# Tuning a minibinder against a MarR family protein

The target is a MarR family protein from Micrococcales: MSNREEHLLSVLRVAAEAQSQLESALRPLDLTVDGWRVLMTIRAAPGASMAEVIEALVIPASSATRVVDGLVDLGAVFRTPAPEDRRRVTLRLSAEGVRRLRRAQDVIRAIEPRDLGSPLPD

The starting design is a 66-residue minibinder: DDDDDDDDLFEEAYRMARRLASDKRLTKFERRLLARATGFFTTFFAAYAGNPSDLFRYFYERLSSL

A model of the two together, with the target as the first chain:
């Protein structure tokens, strides 16, 4: 295995491990990591389109639809037509979405890095 | 002690991932995987915001144990 391939696999493994730990921490909030990433994306750019979500998360369109649908079901995100083009869907945070994002940030800030030394389950 | 080195470790890990992203030998699929991983790191550390050095020390140790 080349040095380049070893580095790629290492980056992917660390990201997957961190995502698994974060998924466990967010579970009591009924948030997946991708759900949380969508909320962060919309907060940074209110009125984000589905195309912007797909690009930001680097996921298939069908996956983005499922994640956004879950957030709409939680009452965290609204879909509205764009003012300039009604065929375009824009996404905005509700008050519930803002509260969930704050709770997620409290959970993330409470993570002690040394506590992350525990092995992740398969 | 080496608190400034912790920031260097964050920058080095991120710089390595970004350098890989420009590697012509990566396939389109490998580039997407890398982009997704680096996007996650960016979002996570922005939200963590407090003292990211300890998180990077943890990830650095995990990388070194591979």
């Amino acid at each position: 295995m080349s040095n380049r391939e070893e580095h790629l696999l290492s980056v992917l493994r660390v990201a997957a491990e961190a995502q698994s730990q974060l998924e466990s921490a967010l579970r009591p909030l009924d948030l997946t990591v991708d759900g949380w990433r969508v909320l962060m994306t919309i907060r940074a750019a209110p009125g984000a389109s589905m195309a912007e979500v797909i690009e930001a998360l680097v996921i298939p369109a069908s996956s983005a639809t499922r994640v956004v649908d879950g957030l709409v079901d939680l009452g965290a995100v609204f879909r509205t037509p764009a003012p300039e083009d009604r065929r375009r869907v824009t996404l905005r945070l509700s008050a519930e979405g803002v509260r969930r994002l704050r709770r997620a940030q409290d959970v993330i800030r409470a993570i002690e890095p040394r506590d992350l030394g525990s092995p992740l389950p398969d | 002690d080496d608190d400034d080195d912790d920031d260097d470790l964050f920058e080095e890990a991120y710089r390595m991932a970004r350098r890989l992203a420009s590697d012509k030998r990566l396939t389109k699929f490998e580039r997407r995987l890398l982009a997704r991983a680096t996007g996650f790191f960016t979002t996570f550390f922005a939200a963590y915001a407090g003292n990211p050095s300890d998180l990077f020390r943890y990830f650095y140790e995990r990388l070194s144990s591979l």

The site is mostly helical and largely hydrophobic. The binder's first helix lies near target Arg4 and His7. Its second runs past target Leu8 and Leu12, sets Phe40 and Phe44 against a patch around target Leu22 and Trp36, and pairs Arg36 with target Asp34. Its third meets target Val14, Glu17 and the loop around Pro113.

Every structure and every effect on binding described here is computed, not measured. Each design is made from the current lead, which is at first the starting design.

## 1. Leu34Arg

Leu34Arg is predicted to lower affinity sharply. Binder Leu34, on helix 2, rests against target Leu8, while the arginine variant has no reliable bound arrangement. A charge is probably costly to bury against this greasy surface. The mutation is dropped.

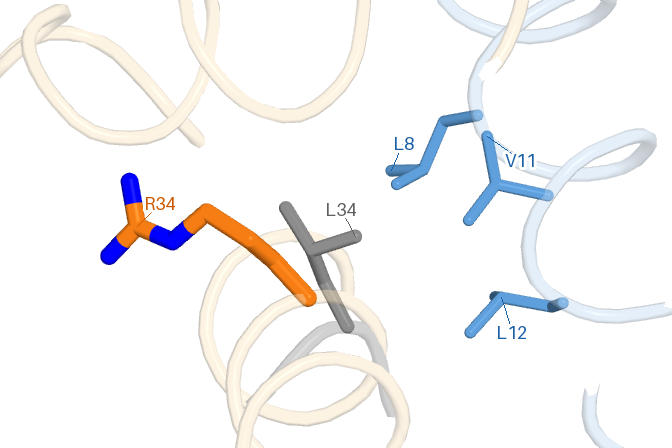
Leu34Arg, with the old side chain in gray, the new one in orange, and target Leu8, Val11 and Leu12 in blue. Each close-up shows one of several predicted models, with close polar atoms joined by dashes; a bond that most other predictions lack is treated as absent in the text.

## 2. Leu34Met

In modelled binding, Leu34Met is about unchanged. Methionine keeps the contact with target Leu8 and reaches Val11 and Leu12, and binder Leu20 also picks up target Leu8. The position seems to accept another hydrophobic side chain, but the added contacts bring no clear benefit, so leucine stays.

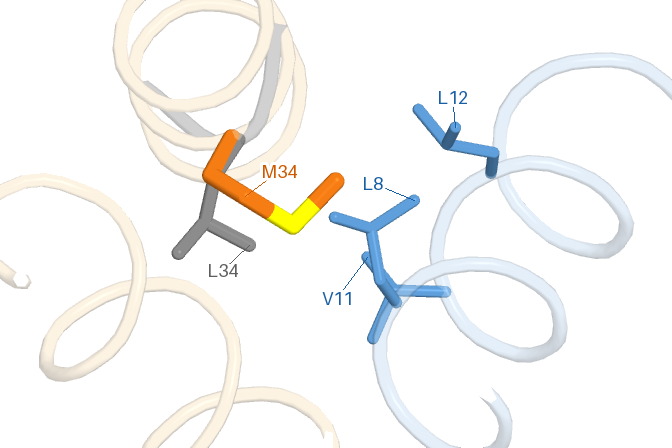
Leu34Met beside target Leu8, Val11 and Leu12.

## 3. Phe40Asp + Tyr58Met

Predicted engagement of the target falls steeply with Phe40Asp + Tyr58Met. Binder Phe40 nestles among target Ala18, Gln19, Leu22, Val33, Trp36 and Arg37, whereas Tyr58, on helix 3, only grazes the target. The variant cannot be placed with confidence. A small, charged aspartate looks ill suited to the ring's pocket, though the two mutations are not tested apart. Neither is kept.

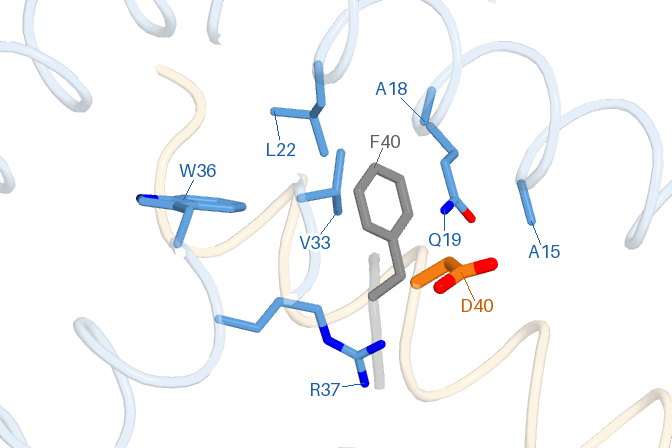
Phe40Asp among target residues including Ala18, Leu22, Val33 and Trp36.

## 4. Ala47Thr

Ala47Thr is expected to roughly preserve affinity. Binder Ala47, at the end of helix 2, touches target Ile108, and the larger threonine also reaches Gln105. Elsewhere, binder Leu20 gains target Leu8 while binder Arg25 loses target Arg4. There appears to be room for a small polar group, but the current lead stands.

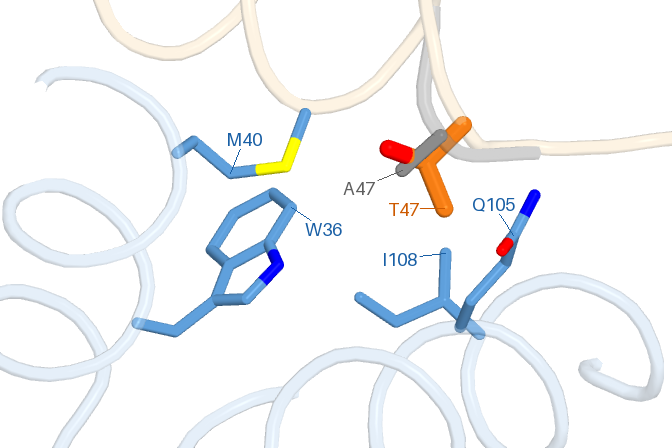
Ala47Thr with target Trp36, Met40, Gln105 and Ile108.

## 5. Gly39Arg

Computed binding is severely impaired by Gly39Arg. Binder Gly39, on helix 2, just brushes target Arg37, and with arginine there no dependable complex emerges. A long, positive side chain may crowd the interface, repel target Arg37, or both. Glycine stays.

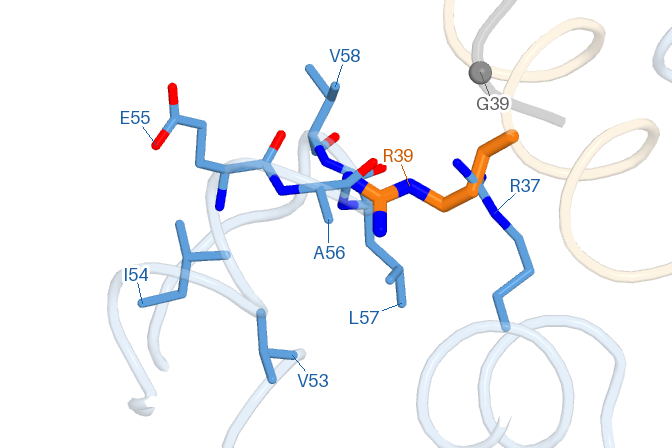
Gly39Arg laid onto the earlier design's pose, near target Arg37 and the stretch from Val53 to Val58.

## 6. Ala13Tyr + Ser53Asn

Predicted engagement strengthens greatly with Ala13Tyr + Ser53Asn. Binder Ala13, on helix 1, makes no lasting contact, but tyrosine lies against target Val11 and Val14 and hydrogen-bonds to the backbone of Val11. Binder Met16 and Leu20 now also meet target Val11, and Leu20 adds target Leu8. Position 53, on helix 3, stays off the target before and after.

A plausible reading is that helix 1 now covers the target's hydrophobic stripe more fully, although neither mutation is tested alone. Both are carried forward in the new lead.

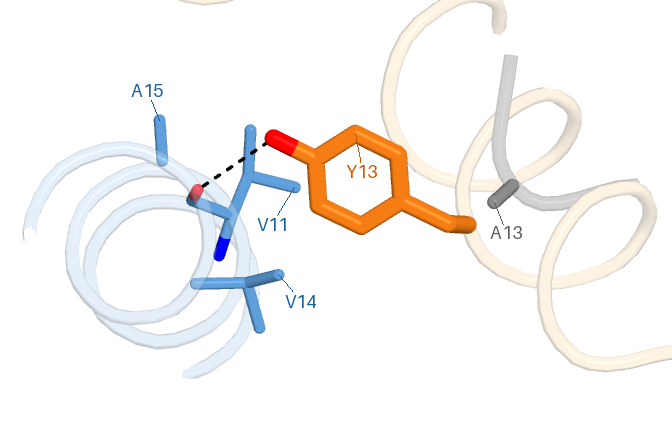
Ala13Tyr beside target Val11, Val14 and Ala15.

## 7. Phe40Leu + Tyr48Glu

Phe40Leu + Tyr48Glu is modelled as strongly affinity-lowering. Of the pocket around binder position 40, leucine retains only target Gln19. In the loop after helix 2, Glu48 trades tyrosine's contact with target Ile108 for a salt bridge to target Arg109. Binder Tyr13 also loses its hold on target Val11 and Val14.

The salt bridge and some new helix 3 contacts apparently cannot make up for the lost hydrophobic fit. The pair is discarded.

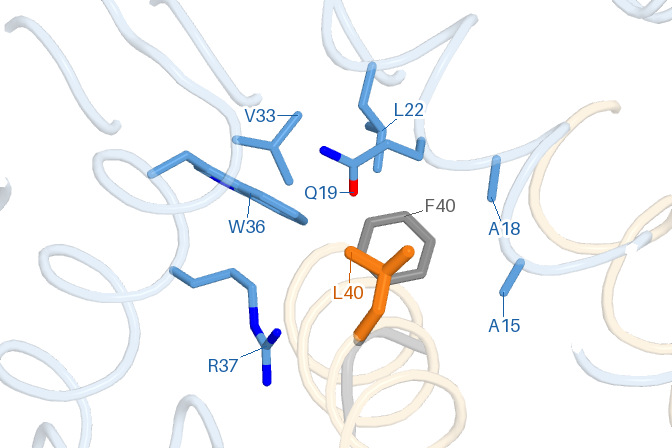
Phe40Leu with target Gln19, Leu22, Val33 and their neighbors.

## 8. Ala17Lys

In predicted binding, Ala17Lys is badly impaired. Binder Ala17, on helix 1, lightly touches target Val11, while lysine finds no stable partner. The binder shifts, gaining contacts around the end of helix 2 but pulling Tyr13 away from target Val11 and Val14. A small residue here probably lets helix 1 sit close, and alanine is retained.

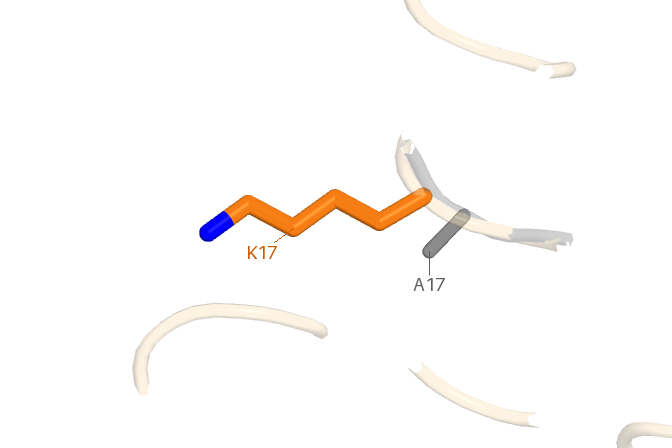
Ala17Lys, with the old binder laid onto the new pose and no target residue close enough to draw.

## 9. Arg57Leu

Modelled engagement wanes markedly with Arg57Leu. Neither side chain at this helix 3 position contacts the target consistently. Even so, binder Leu20, Phe44 and Tyr60 lose target Val11, Trp36 and Val14 respectively, while binder Leu55 gains target Leu116. The effect may be indirect, as the position's own contacts do not explain it. Arginine stays.

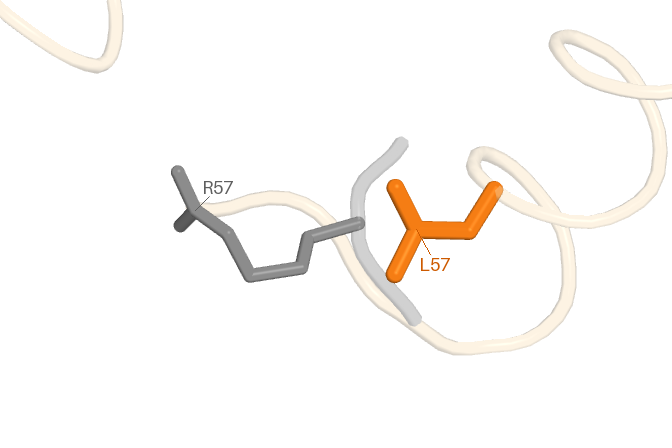
Arg57Leu, with the old binder laid onto the new pose and no target residue within drawing distance.

## 10. Arg36Gln

Arg36Gln is predicted to cost a great deal of affinity. Binder Arg36 forms a salt bridge with target Asp34, hydrogen-bonds to the backbone of target Leu57, and lies along target Val58 and Ile59. With glutamine, the binder's placement becomes uncertain. The shorter, neutral side chain cannot form that salt bridge, and arginine's interactions seem to outweigh any repulsion from nearby target Arg37. The current lead is unchanged.

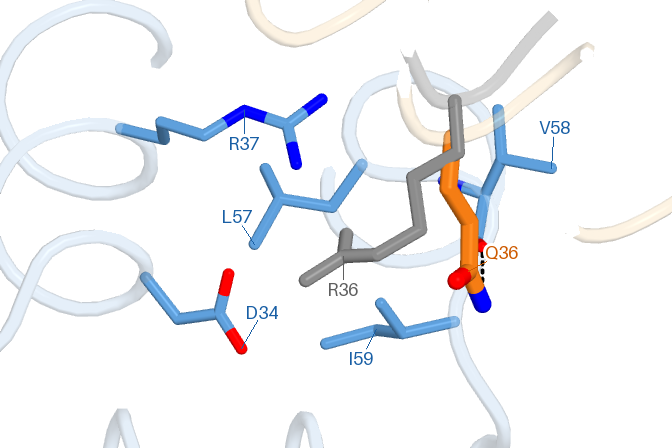
Arg36Gln with target Asp34, Arg37, Leu57, Val58 and Ile59.

## 11. Phe40Ser

Computed binding is far weaker for Phe40Ser. In the current lead, the ring touches target Ala18, Gln19, Leu22, Val33 and Arg37, whereas the serine variant yields no trustworthy complex. This single mutation shows that position 40 matters in its own right, presumably because a small polar side chain leaves the pocket unfilled. Phenylalanine stays.

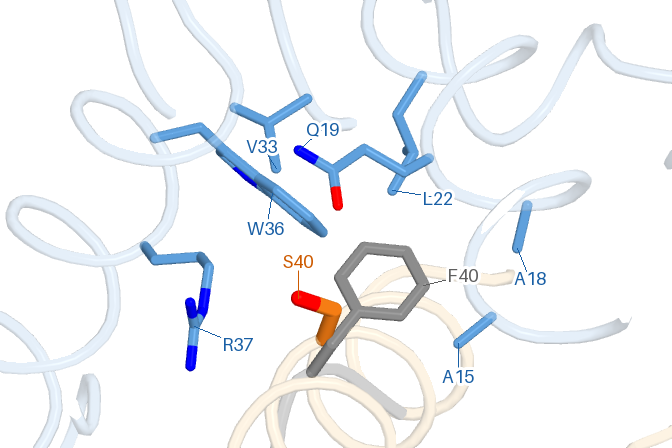
Phe40Ser amid target residues including Ala18, Gln19, Leu22 and Val33.

## 12. Phe40Met + Arg62Glu

Expected engagement drops heavily with Phe40Met + Arg62Glu. Methionine keeps target Gln19 and Arg37 but misses Ala18, Leu22 and Val33. On helix 3, binder Arg62 has a salt bridge to target Glu17, while glutamate makes no persistent contact and may be repelled. Binder Phe44, Tyr48 and Tyr60 lose contacts too. Either mutation could be responsible, and neither is kept.

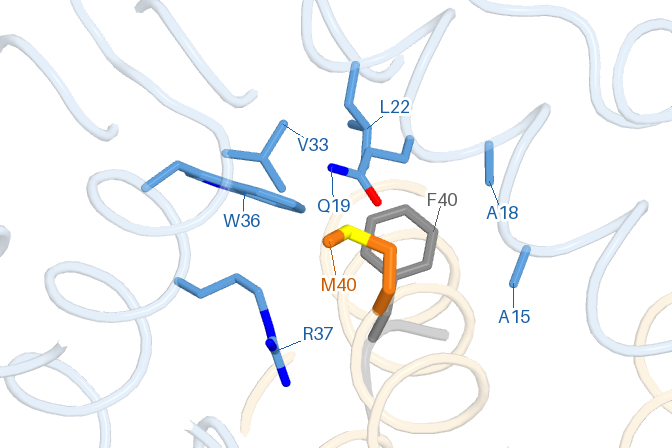
Phe40Met with target Gln19, Leu22, Arg37 and surrounding residues.

## 13. Phe40Gln + Ala46Met

Phe40Gln + Ala46Met is computed to reduce affinity greatly. Glutamine puts a polar amide where the ring meets target Leu22 and Val33. Methionine adds bulk on helix 2, where binder Ala46 only skims target Met40. No convincing bound structure results, so a poorly filled pocket and crowding are both possible causes. The pair is dropped.

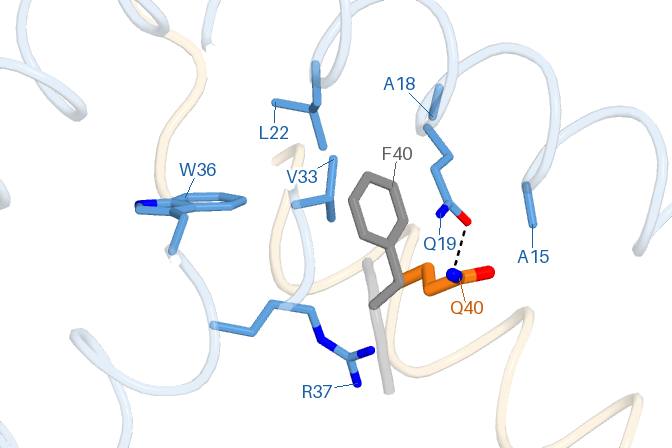
Phe40Gln near target Ala18, Leu22, Val33 and Trp36.

## 14. Glu30Lys

Modelled binding is much poorer for Glu30Lys. Binder Glu30, early in helix 2, leans on target Leu8, and lysine loses that contact. Binder Tyr13 gives up its hydrogen bond and its contact with target Val14, picking up target His7, while binder Met16 loses target Val11. Reversing the charge may unsettle the seating of helix 1. Glutamate is retained.

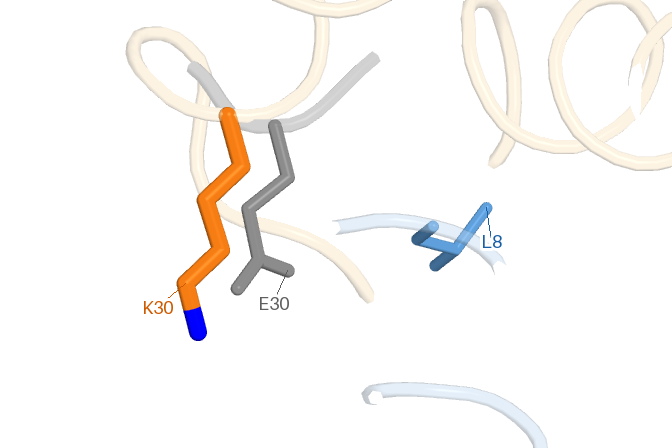
Glu30Lys beside target Leu8.

## 15. Arg32Phe + Thr43Val

Predicted engagement fades sharply with Arg32Phe + Thr43Val. Both positions are on helix 2, where Arg32 meets target Val58 and Thr43 meets target Trp36 and Met40. More hydrophobic side chains might seem to suit such partners, yet the variant has no well-defined binding mode. The contacts do not reveal why, or which mutation matters. Neither is carried forward.

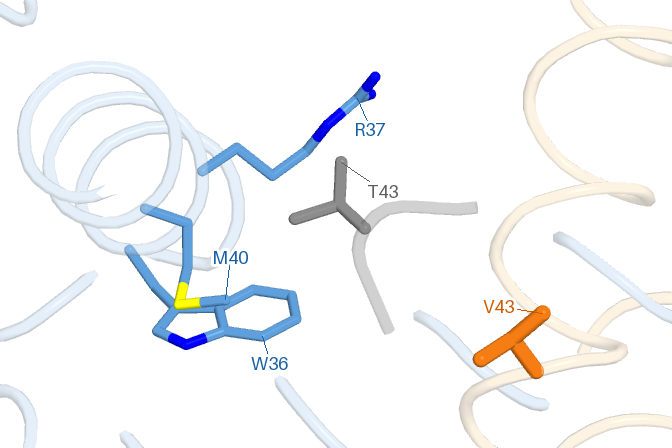
Thr43Val laid onto the earlier design's pose, with target Trp36, Arg37 and Met40.

## 16. Arg25Gly

Arg25Gly is predicted to enhance affinity. Binder Arg25, in the loop between helices 1 and 2, lies against target Arg4, bringing two positive charges together. Glycine makes only glancing contact there. Relief of that repulsion is a likely explanation, though added loop flexibility could contribute. This design becomes the current lead.

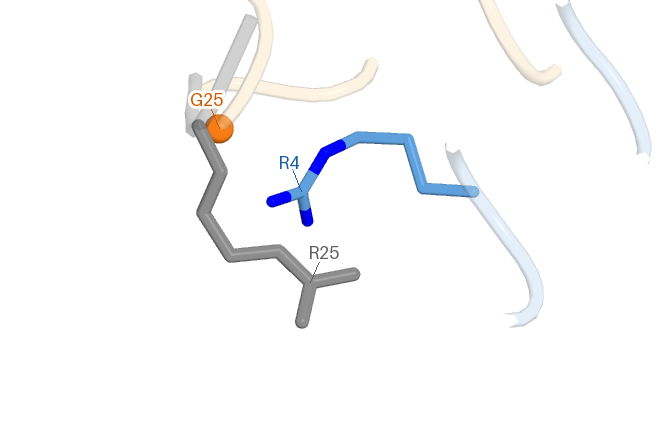
Arg25Gly beside target Arg4.

## The final design

The best design overall carries Ala13Tyr + Arg25Gly + Ser53Asn. It is predicted to bind far better than the start, and its interface is modelled with confidence.

Its sequence is: DDDDDDDDLFEEYYRMARRLASDKGLTKFERRLLARATGFFTTFFAAYAGNPNDLFRYFYERLSSL

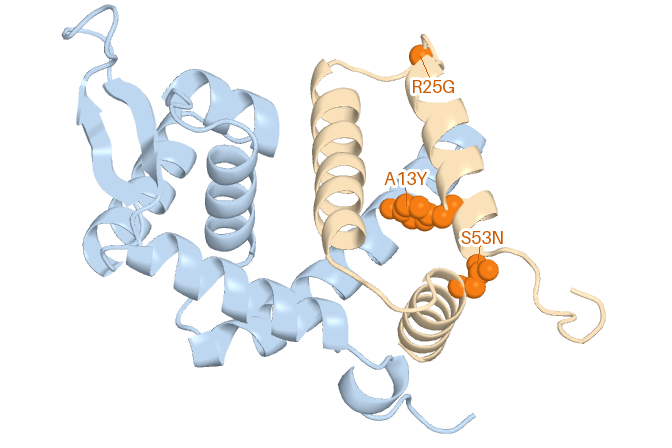
The final complex, with the target in pale blue, the binder in pale orange, and side chains that differ from the start as orange spheres.

## What this target wants

The predictions favor an interface centered on binder helix 2, with phenylalanine at position 40 in the pocket around target Leu22 and Val33. Every design that replaces it fares far worse, though only serine is tested alone. Nearby, they favor arginine at 36 for target Asp34, a hydrophobic leucine or methionine at 34 for target Leu8, and glycine over arginine at 39. Position 47 accepts alanine or threonine.

On helix 1, the favored designs have Tyr13, introduced together with Asn53, against target Val11 and Val14, and a small alanine at 17. Binder Phe41, Phe44, Tyr48 and the aromatic residues of helix 3 extend the hydrophobic surface, and Arg62 pairs with target Glu17, although their individual contributions are untested.

The predictions disfavor new positive charges at binder positions 17, 30, 34 and 39, as well as leucine in place of Arg57, even though that residue sits off the interface. Beside target Arg4, they prefer glycine at binder position 25 to a second arginine.